Side-chain changes in a nanobody designed against levodione reductase

The target was levodione reductase from Aspergillaceae, represented by a sequence that may cover only part of the protein: MDRNNSVDSLTDEMWDRCIAINLTAPVKLMREVIPIMREQKSGSIVNVGSKAATSGAASGVAYTASKHGLIGATKNVAWRYKQEGIRCNAVCPGGKKIRSMEYKPLKK

The starting nanobody, numbered sequentially rather than by an antibody convention, was: QVQLQESGGGLVQAGGSLRLSCAASGRTFSILMMGWFRQAPGTEREFVAAISWSGVSLYYADSVKGRFTISIDKAKNTVYLQMNSLKPEDTAVYYCAAISSFRRSGKFDYWGQGTQVTVSS

All structures and binding effects described here were predicted from computer-generated interfaces, and none was measured.

The first variant gave the binder S105W, and its engagement with the target was predicted to be impaired relative to the starting design, the initial incumbent. S105, in the binder's CDR3 loop, had only grazed target E32, and with tryptophan there the complex could not be modelled with confidence. A bulky ring may have been hard to accommodate beside the target helix, although so marginal an original contact explained little.

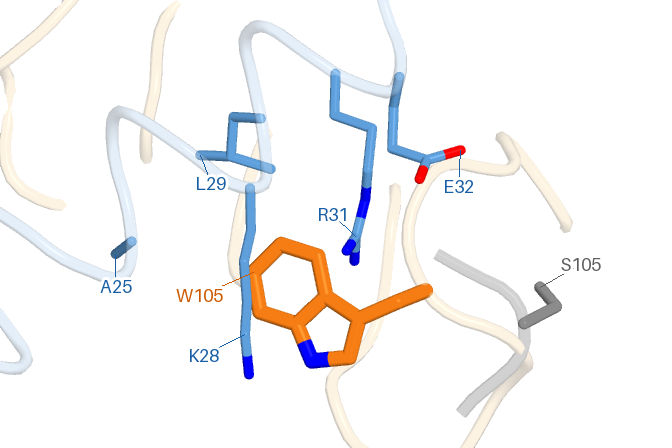
S105W is shown with the variant laid onto the earlier design's pose near target K28, L29, R31 and E32, with the old side chain gray, the new one orange and target residues blue. The close-ups each come from a single predicted structure, whose polar contacts are dashed; the discussion ignores those that don't recur across predictions.

Following Y59Q in CDR2, the modelled complex was less stable than the incumbent's. The binder's tyrosine had lain against target M30, V33, M37 and I45, a hydrophobic patch formed by a helix and a strand, and had hydrogen-bonded to the backbone of M30. The glutamine variant had no reliable binding geometry. Glutamine can donate a hydrogen bond but offers no broad nonpolar face, which suggested that the loss of the ring mattered.

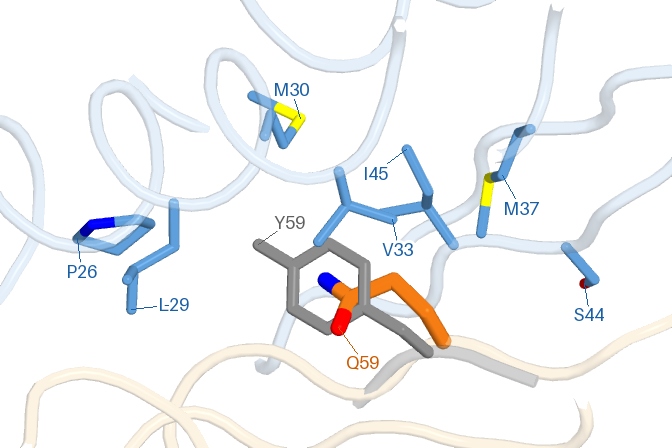
Y59Q is shown among target L29, M30, V33, M37 and I45.

In the predictions, L58Y in CDR2 together with S105N in CDR3 appeared to compromise binding. Binder L58 had formed a backbone hydrogen bond with V46 in the target strand, while S105 had made only glancing contact with target E32. A backbone bond does not require a particular side chain, so these contacts did not account for the decline. The variant could not be placed with confidence, and neither change could be singled out.

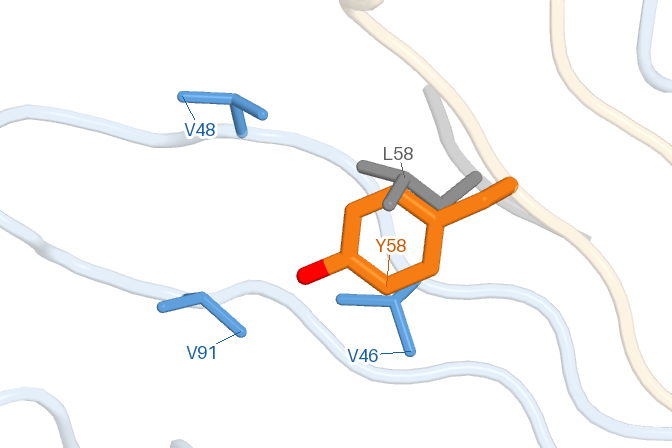
L58Y is shown beside target V46, V48 and V91.

From what the model indicated, Y59N likely diminished binding. No dependable pose was obtained to compare with the tyrosine's packing and its hydrogen bond to target M30. Asparagine is shorter than glutamine and similarly polar, and it was probably no better able to cover target V33, M37 and I45.

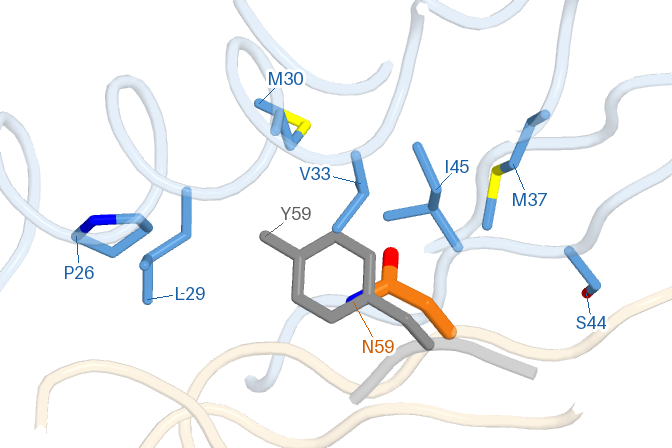
Y59N is shown with target M30, V33, M37 and I45.

When the binder took on V56Y and L58H in CDR2 and I99R in CDR3, its predicted engagement was impaired. In the incumbent, V56 had rested on target P26 and paired its backbone with target V48, L58 had paired with target V46, and I99 had lain against target E32. Arginine could in principle complement that glutamate, whereas two new rings might disturb the strand pairing. With three simultaneous changes and an uncertain structure, neither possibility could be checked.

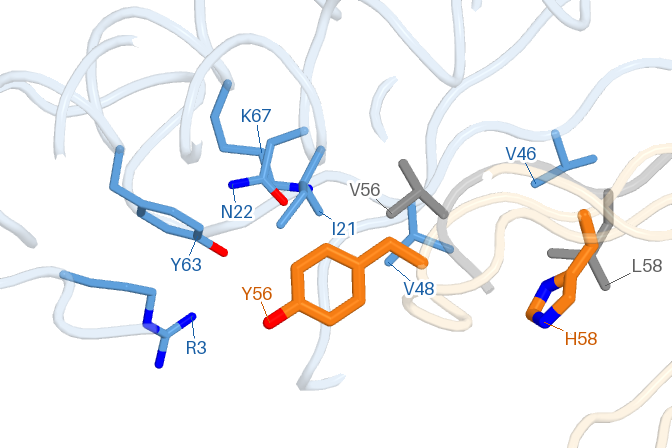
V56Y and L58H are shown near target I21, N22, V46 and V48.

After the neighbouring CDR2 changes L58V and Y59S, the computed complex was less stable. The binder's position became uncertain, so it was unclear whether residue 58 kept its backbone bond to target V46. Valine generally suits a strand, but serine is far too small to replace a tyrosine across target M30, V33, M37 and I45. Given the earlier single changes at position 59, Y59S was the more plausible cause, though it was not isolated.

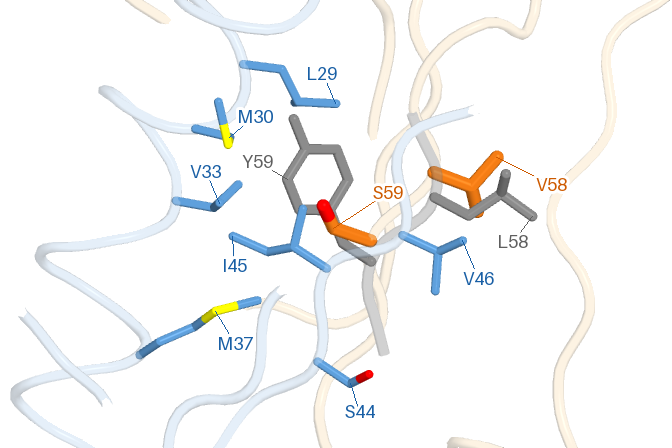
Y59S and L58V are shown with target M30, V33, M37, I45 and V46.

According to the calculations, M33V in CDR1 appeared to weaken binding. The binder's methionine had contacted L29 and V33 on the target helix, and the variant yielded no convincing arrangement of the two proteins. Valine is also hydrophobic, but it is shorter and branches next to the backbone, so it may have lacked the reach needed to meet the helix.

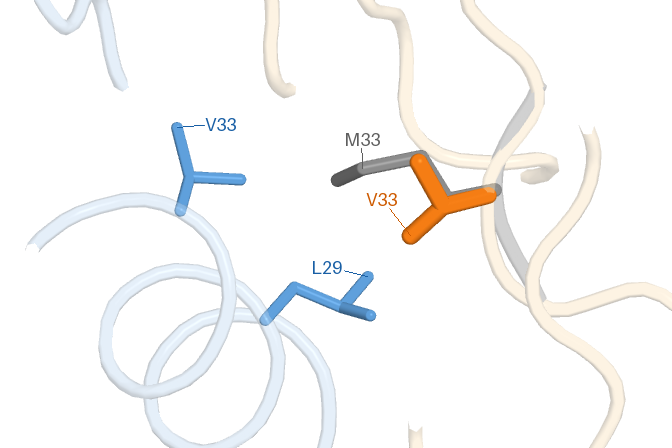
Binder M33V is shown near target L29 and V33, with the variant laid onto the earlier design's pose.

The model suggested that V56Y combined with Y59L, both in CDR2, likely reduced binding. The pair put a large ring where valine had touched target P26 and removed the ring that had covered the patch around target M30 and I45. No trustworthy pose resulted. Leucine may have been an inadequate substitute for a flat aromatic group, or tyrosine too bulky at position 56, and this variant could not distinguish between the two.

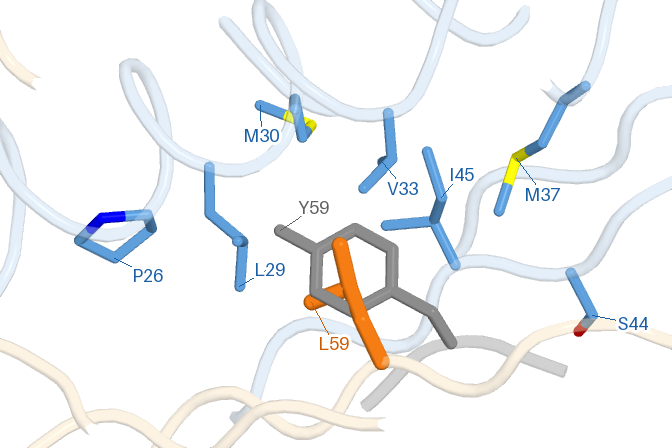
Y59L is shown among target M30, V33, M37 and I45.

With G55L and L58T in CDR2, the binder's engagement was expected to be impaired. G55 had only brushed target V48, and L58 had paired its backbone with target V46, but the variant's placement was unresolved. Glycine permits turn geometries that other residues adopt poorly, so leucine may have strained the loop, although the threonine could equally have been responsible.

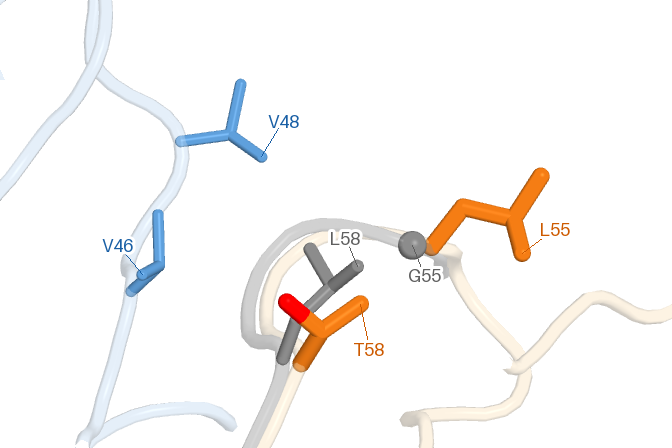
L58T and G55L are shown beside target V46 and V48.

Following F108T in CDR3, the predicted complex was less stable. F108 had rested against target I36, as had the binder's framework residues F37 and F47. The variant's contacts could not be established, but a small polar threonine would plausibly have left this hydrophobic cluster incomplete or given the loop less support.

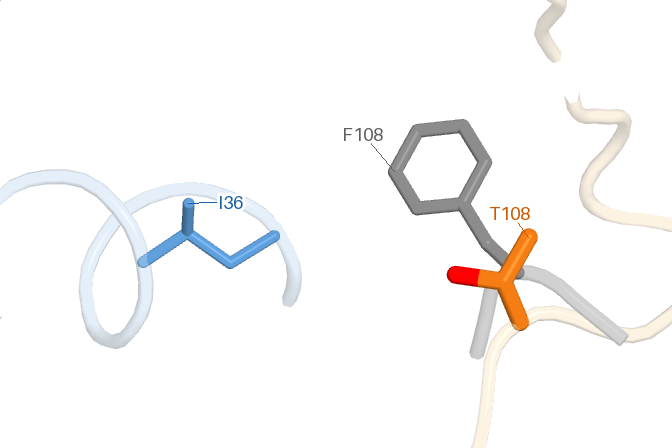
F108T is shown near target I36, with the variant laid onto the earlier design's pose.

In the calculations, M33Q appeared to compromise binding. Glutamine is close to methionine in length, but it brought a polar amide to a CDR1 position that had faced target L29 and V33, and the complex was again poorly defined. Taken with the valine variant, this suggested that the position needed both reach and nonpolar character.

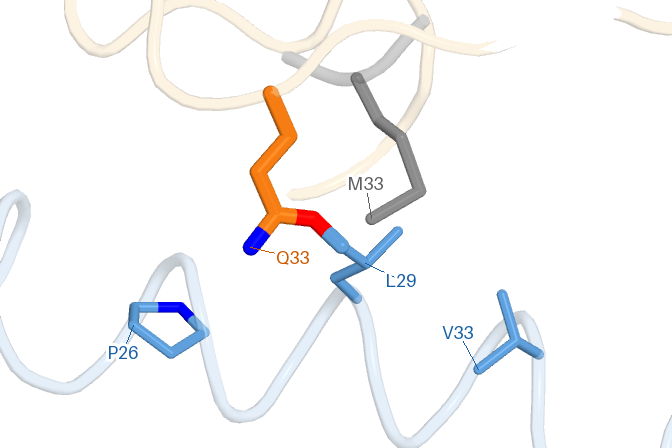
Binder M33Q is shown with target P26, L29 and V33.

By the model's account, I99K in CDR3 likely enhanced binding by a large margin. Isoleucine had offered only hydrocarbon to the acidic target E32, whereas lysine kept that packing and added a salt bridge, the probable source of the gain. Elsewhere, binder F102 came to rest on target K28 and L29, and F108 drew back from target I36. The earlier I99R had arrived with two CDR2 changes, so it had not tested a positive charge alone. The I99K variant became the incumbent.

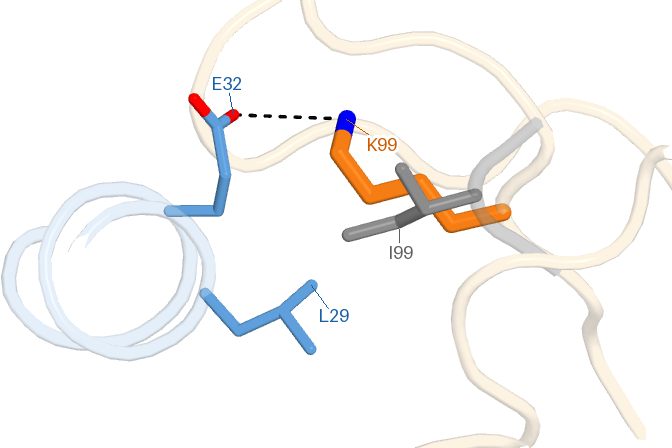
I99K is shown beside target L29 and E32.

When this incumbent took on S57A and Y59S in CDR2 and F108S in CDR3, its modelled engagement was impaired. Residue 57 exchanged a hydrogen bond to target N47 for packing against target P26 and L29. Serine at 59 retained only the contact with target I45, giving up the helix entirely, and residue 108 lost its faint contact with target I36. Binder F102 also left target K28 and L29, binder M33 shifted from target V33 to E32, and binder S54 gained a hydrogen bond to the backbone of target I21. Uncovering the hydrophobic patch was probably the main cost, but the changes were not separated.

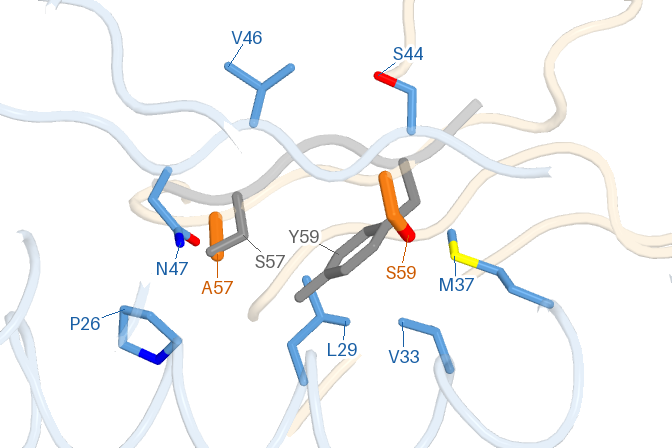
Y59S and S57A are shown with target P26, L29, V33, M37 and N47.

After F102Y in CDR3, the computed complex was more stable, and the change was carried forward. The tyrosine lay against target K28, L29 and E32, just as the phenylalanine had, so the contacts did not explain the gain. A hydroxyl group may have suited the charged surroundings better while the ring went on covering their nonpolar parts, though no new hydrogen bond was seen.

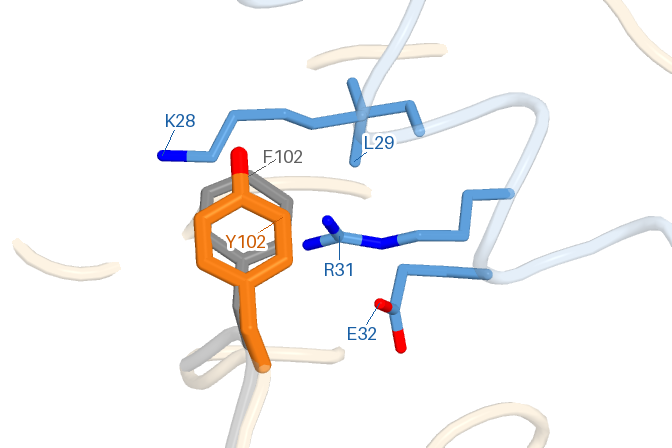
F102Y is shown with target K28, L29, R31 and E32.

In the predictions, L32I in CDR1 together with V56L in CDR2 appeared to boost binding. Residue 32, which had scarcely reached target L29, now packed against it. Residue 56 kept its backbone hydrogen bond to target V48, while its side-chain contact moved from target P26 to V48 itself. Both changes reshaped an aliphatic group and may have tightened the fit, but neither could be credited alone. Both entered the incumbent.

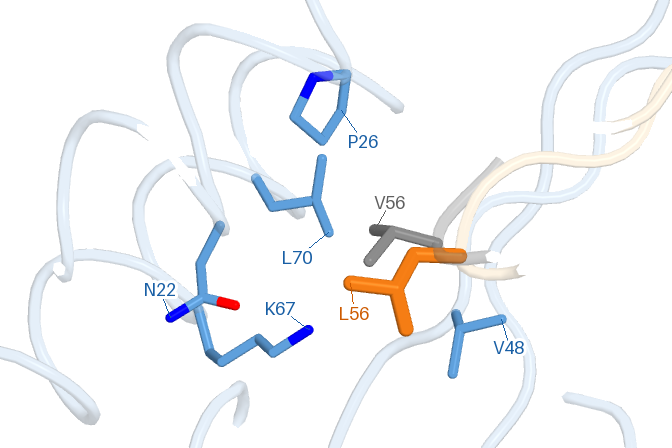
V56L is shown near target N22, P26 and V48.

From what the model indicated, Y59W likely diminished binding severely. Tryptophan touched the same target residues as tyrosine, namely L29, M30, V33, M37 and I45, but lacked the hydrogen bond to the M30 backbone. That difference need not have been the cause, since the larger double ring may simply have fitted poorly between the helix and the strand.

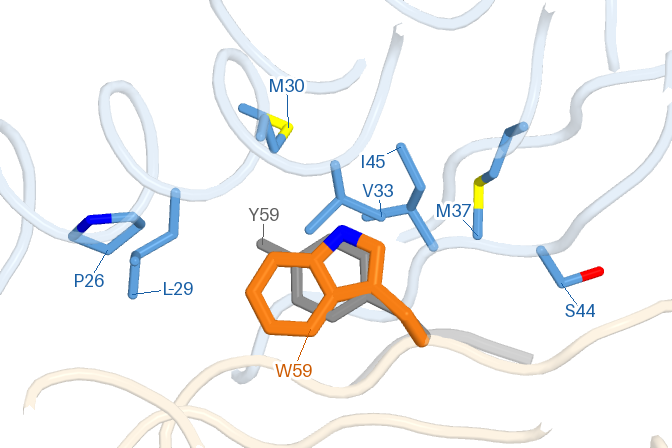
Y59W is shown among target L29, M30, V33, M37 and I45.

With Y102G, the binder's engagement was predicted to be greatly impaired. The incumbent's CDR3 tyrosine had covered target K28 and L29, whereas glycine made no lasting contact, and the hydrogen bond from binder Y59 to target M30 also disappeared. Removing the ring probably cost packing surface on the helix, and glycine may also have loosened the loop.

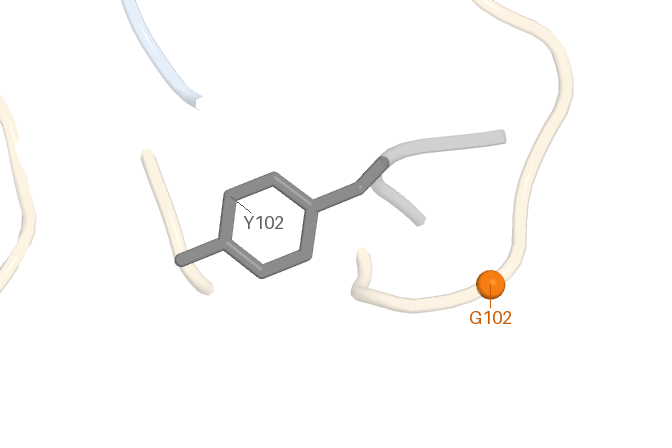
Y102G is shown with the old binder laid onto the new pose and no target residue near enough to be drawn.

Following M33L in CDR1, Y59F in CDR2 and S100T in CDR3, the modelled complex was more stable, and all three changes were kept. Binder L33 retained target L29 but not target V33, and residue 100 had no persistent contact before or after. F59 covered the same hydrophobic patch as tyrosine without the hydrogen bond to target M30. Binder S57 also lost its hydrogen bond to target N47, and Y102 its contact with target L29. These losses did not explain the improvement, which could not be assigned to any one change. The result did suggest that the hydroxyl at 59 was dispensable, and that tryptophan had more probably suffered from its size.

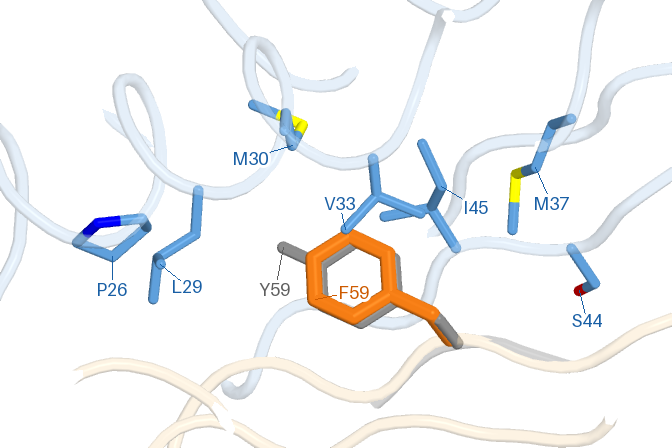
Y59F is shown among target L29, M30, V33, M37 and I45.

According to the calculations, L56I in CDR2 appeared to be roughly neutral, and the incumbent kept its leucine. Isoleucine preserved the backbone bond to target V48 but packed against target I21, N22 and P26 instead of V48. The position seemed to accept either aliphatic shape, with one set of contacts compensating for the other.

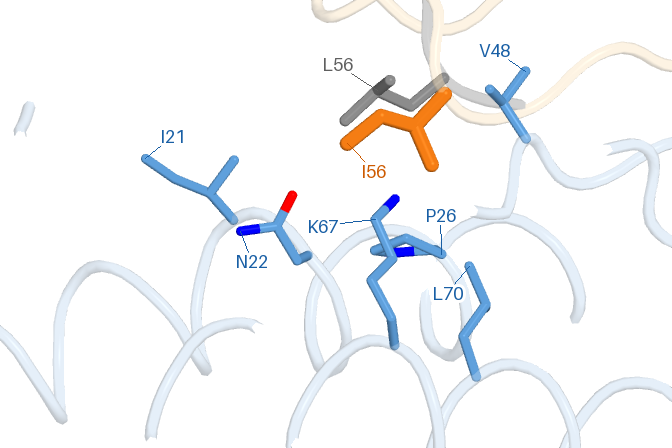
L56I is shown near target I21, N22, P26 and V48.

The best design overall carried L32I, M33L, V56L, Y59F, I99K, S100T and F102Y. It was predicted to bind far better than the starting nanobody, its interface was modelled with confidence, and its sequence was: QVQLQESGGGLVQAGGSLRLSCAASGRTFSIILMGWFRQAPGTEREFVAAISWSGLSLFYADSVKGRFTISIDKAKNTVYLQMNSLKPEDTAVYYCAAKTSYRRSGKFDYWGQGTQVTVSS

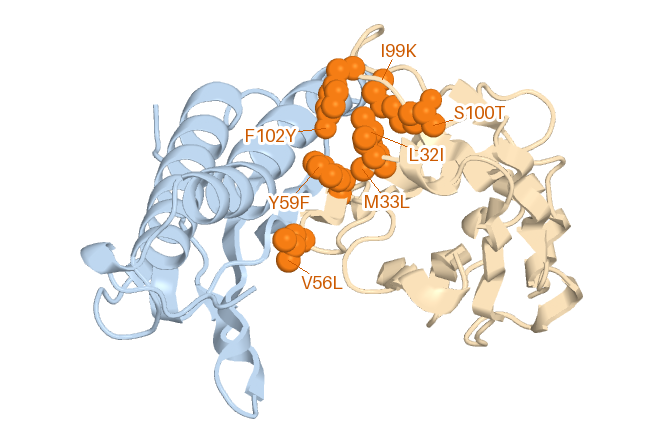
The whole final complex is shown with the target pale blue, the binder pale orange and the side chains that differ from the start as orange spheres.

Taken together, the predictions favored a binder that paired with the target's strand while covering the adjacent helix. Binder residues 56, 58 and 60 made backbone hydrogen bonds to target V48, V46 and S44, with leucine or isoleucine suiting position 56. Position 59 called for a single aromatic ring, phenylalanine or tyrosine, over target L29, M30, V33, M37 and I45. Along the helix, the clearest preferences were lysine at 99, opposite target E32, and tyrosine at 102, against target K28 and E32. Nonpolar side chains at binder 32 and 33 met target L29. Among the unchanged binder residues, F47 and F108 lay against target I36 in the final complex, and D62 formed a salt bridge with target R87.

The predictions disfavored small or polar residues and tryptophan at binder position 59, valine or glutamine at 33, glycine at 102, tryptophan at 105 and threonine at 108. Every variant that replaced L58 or put tyrosine at 56 also fared worse, but each carried other changes, so the case against those substitutions was less certain.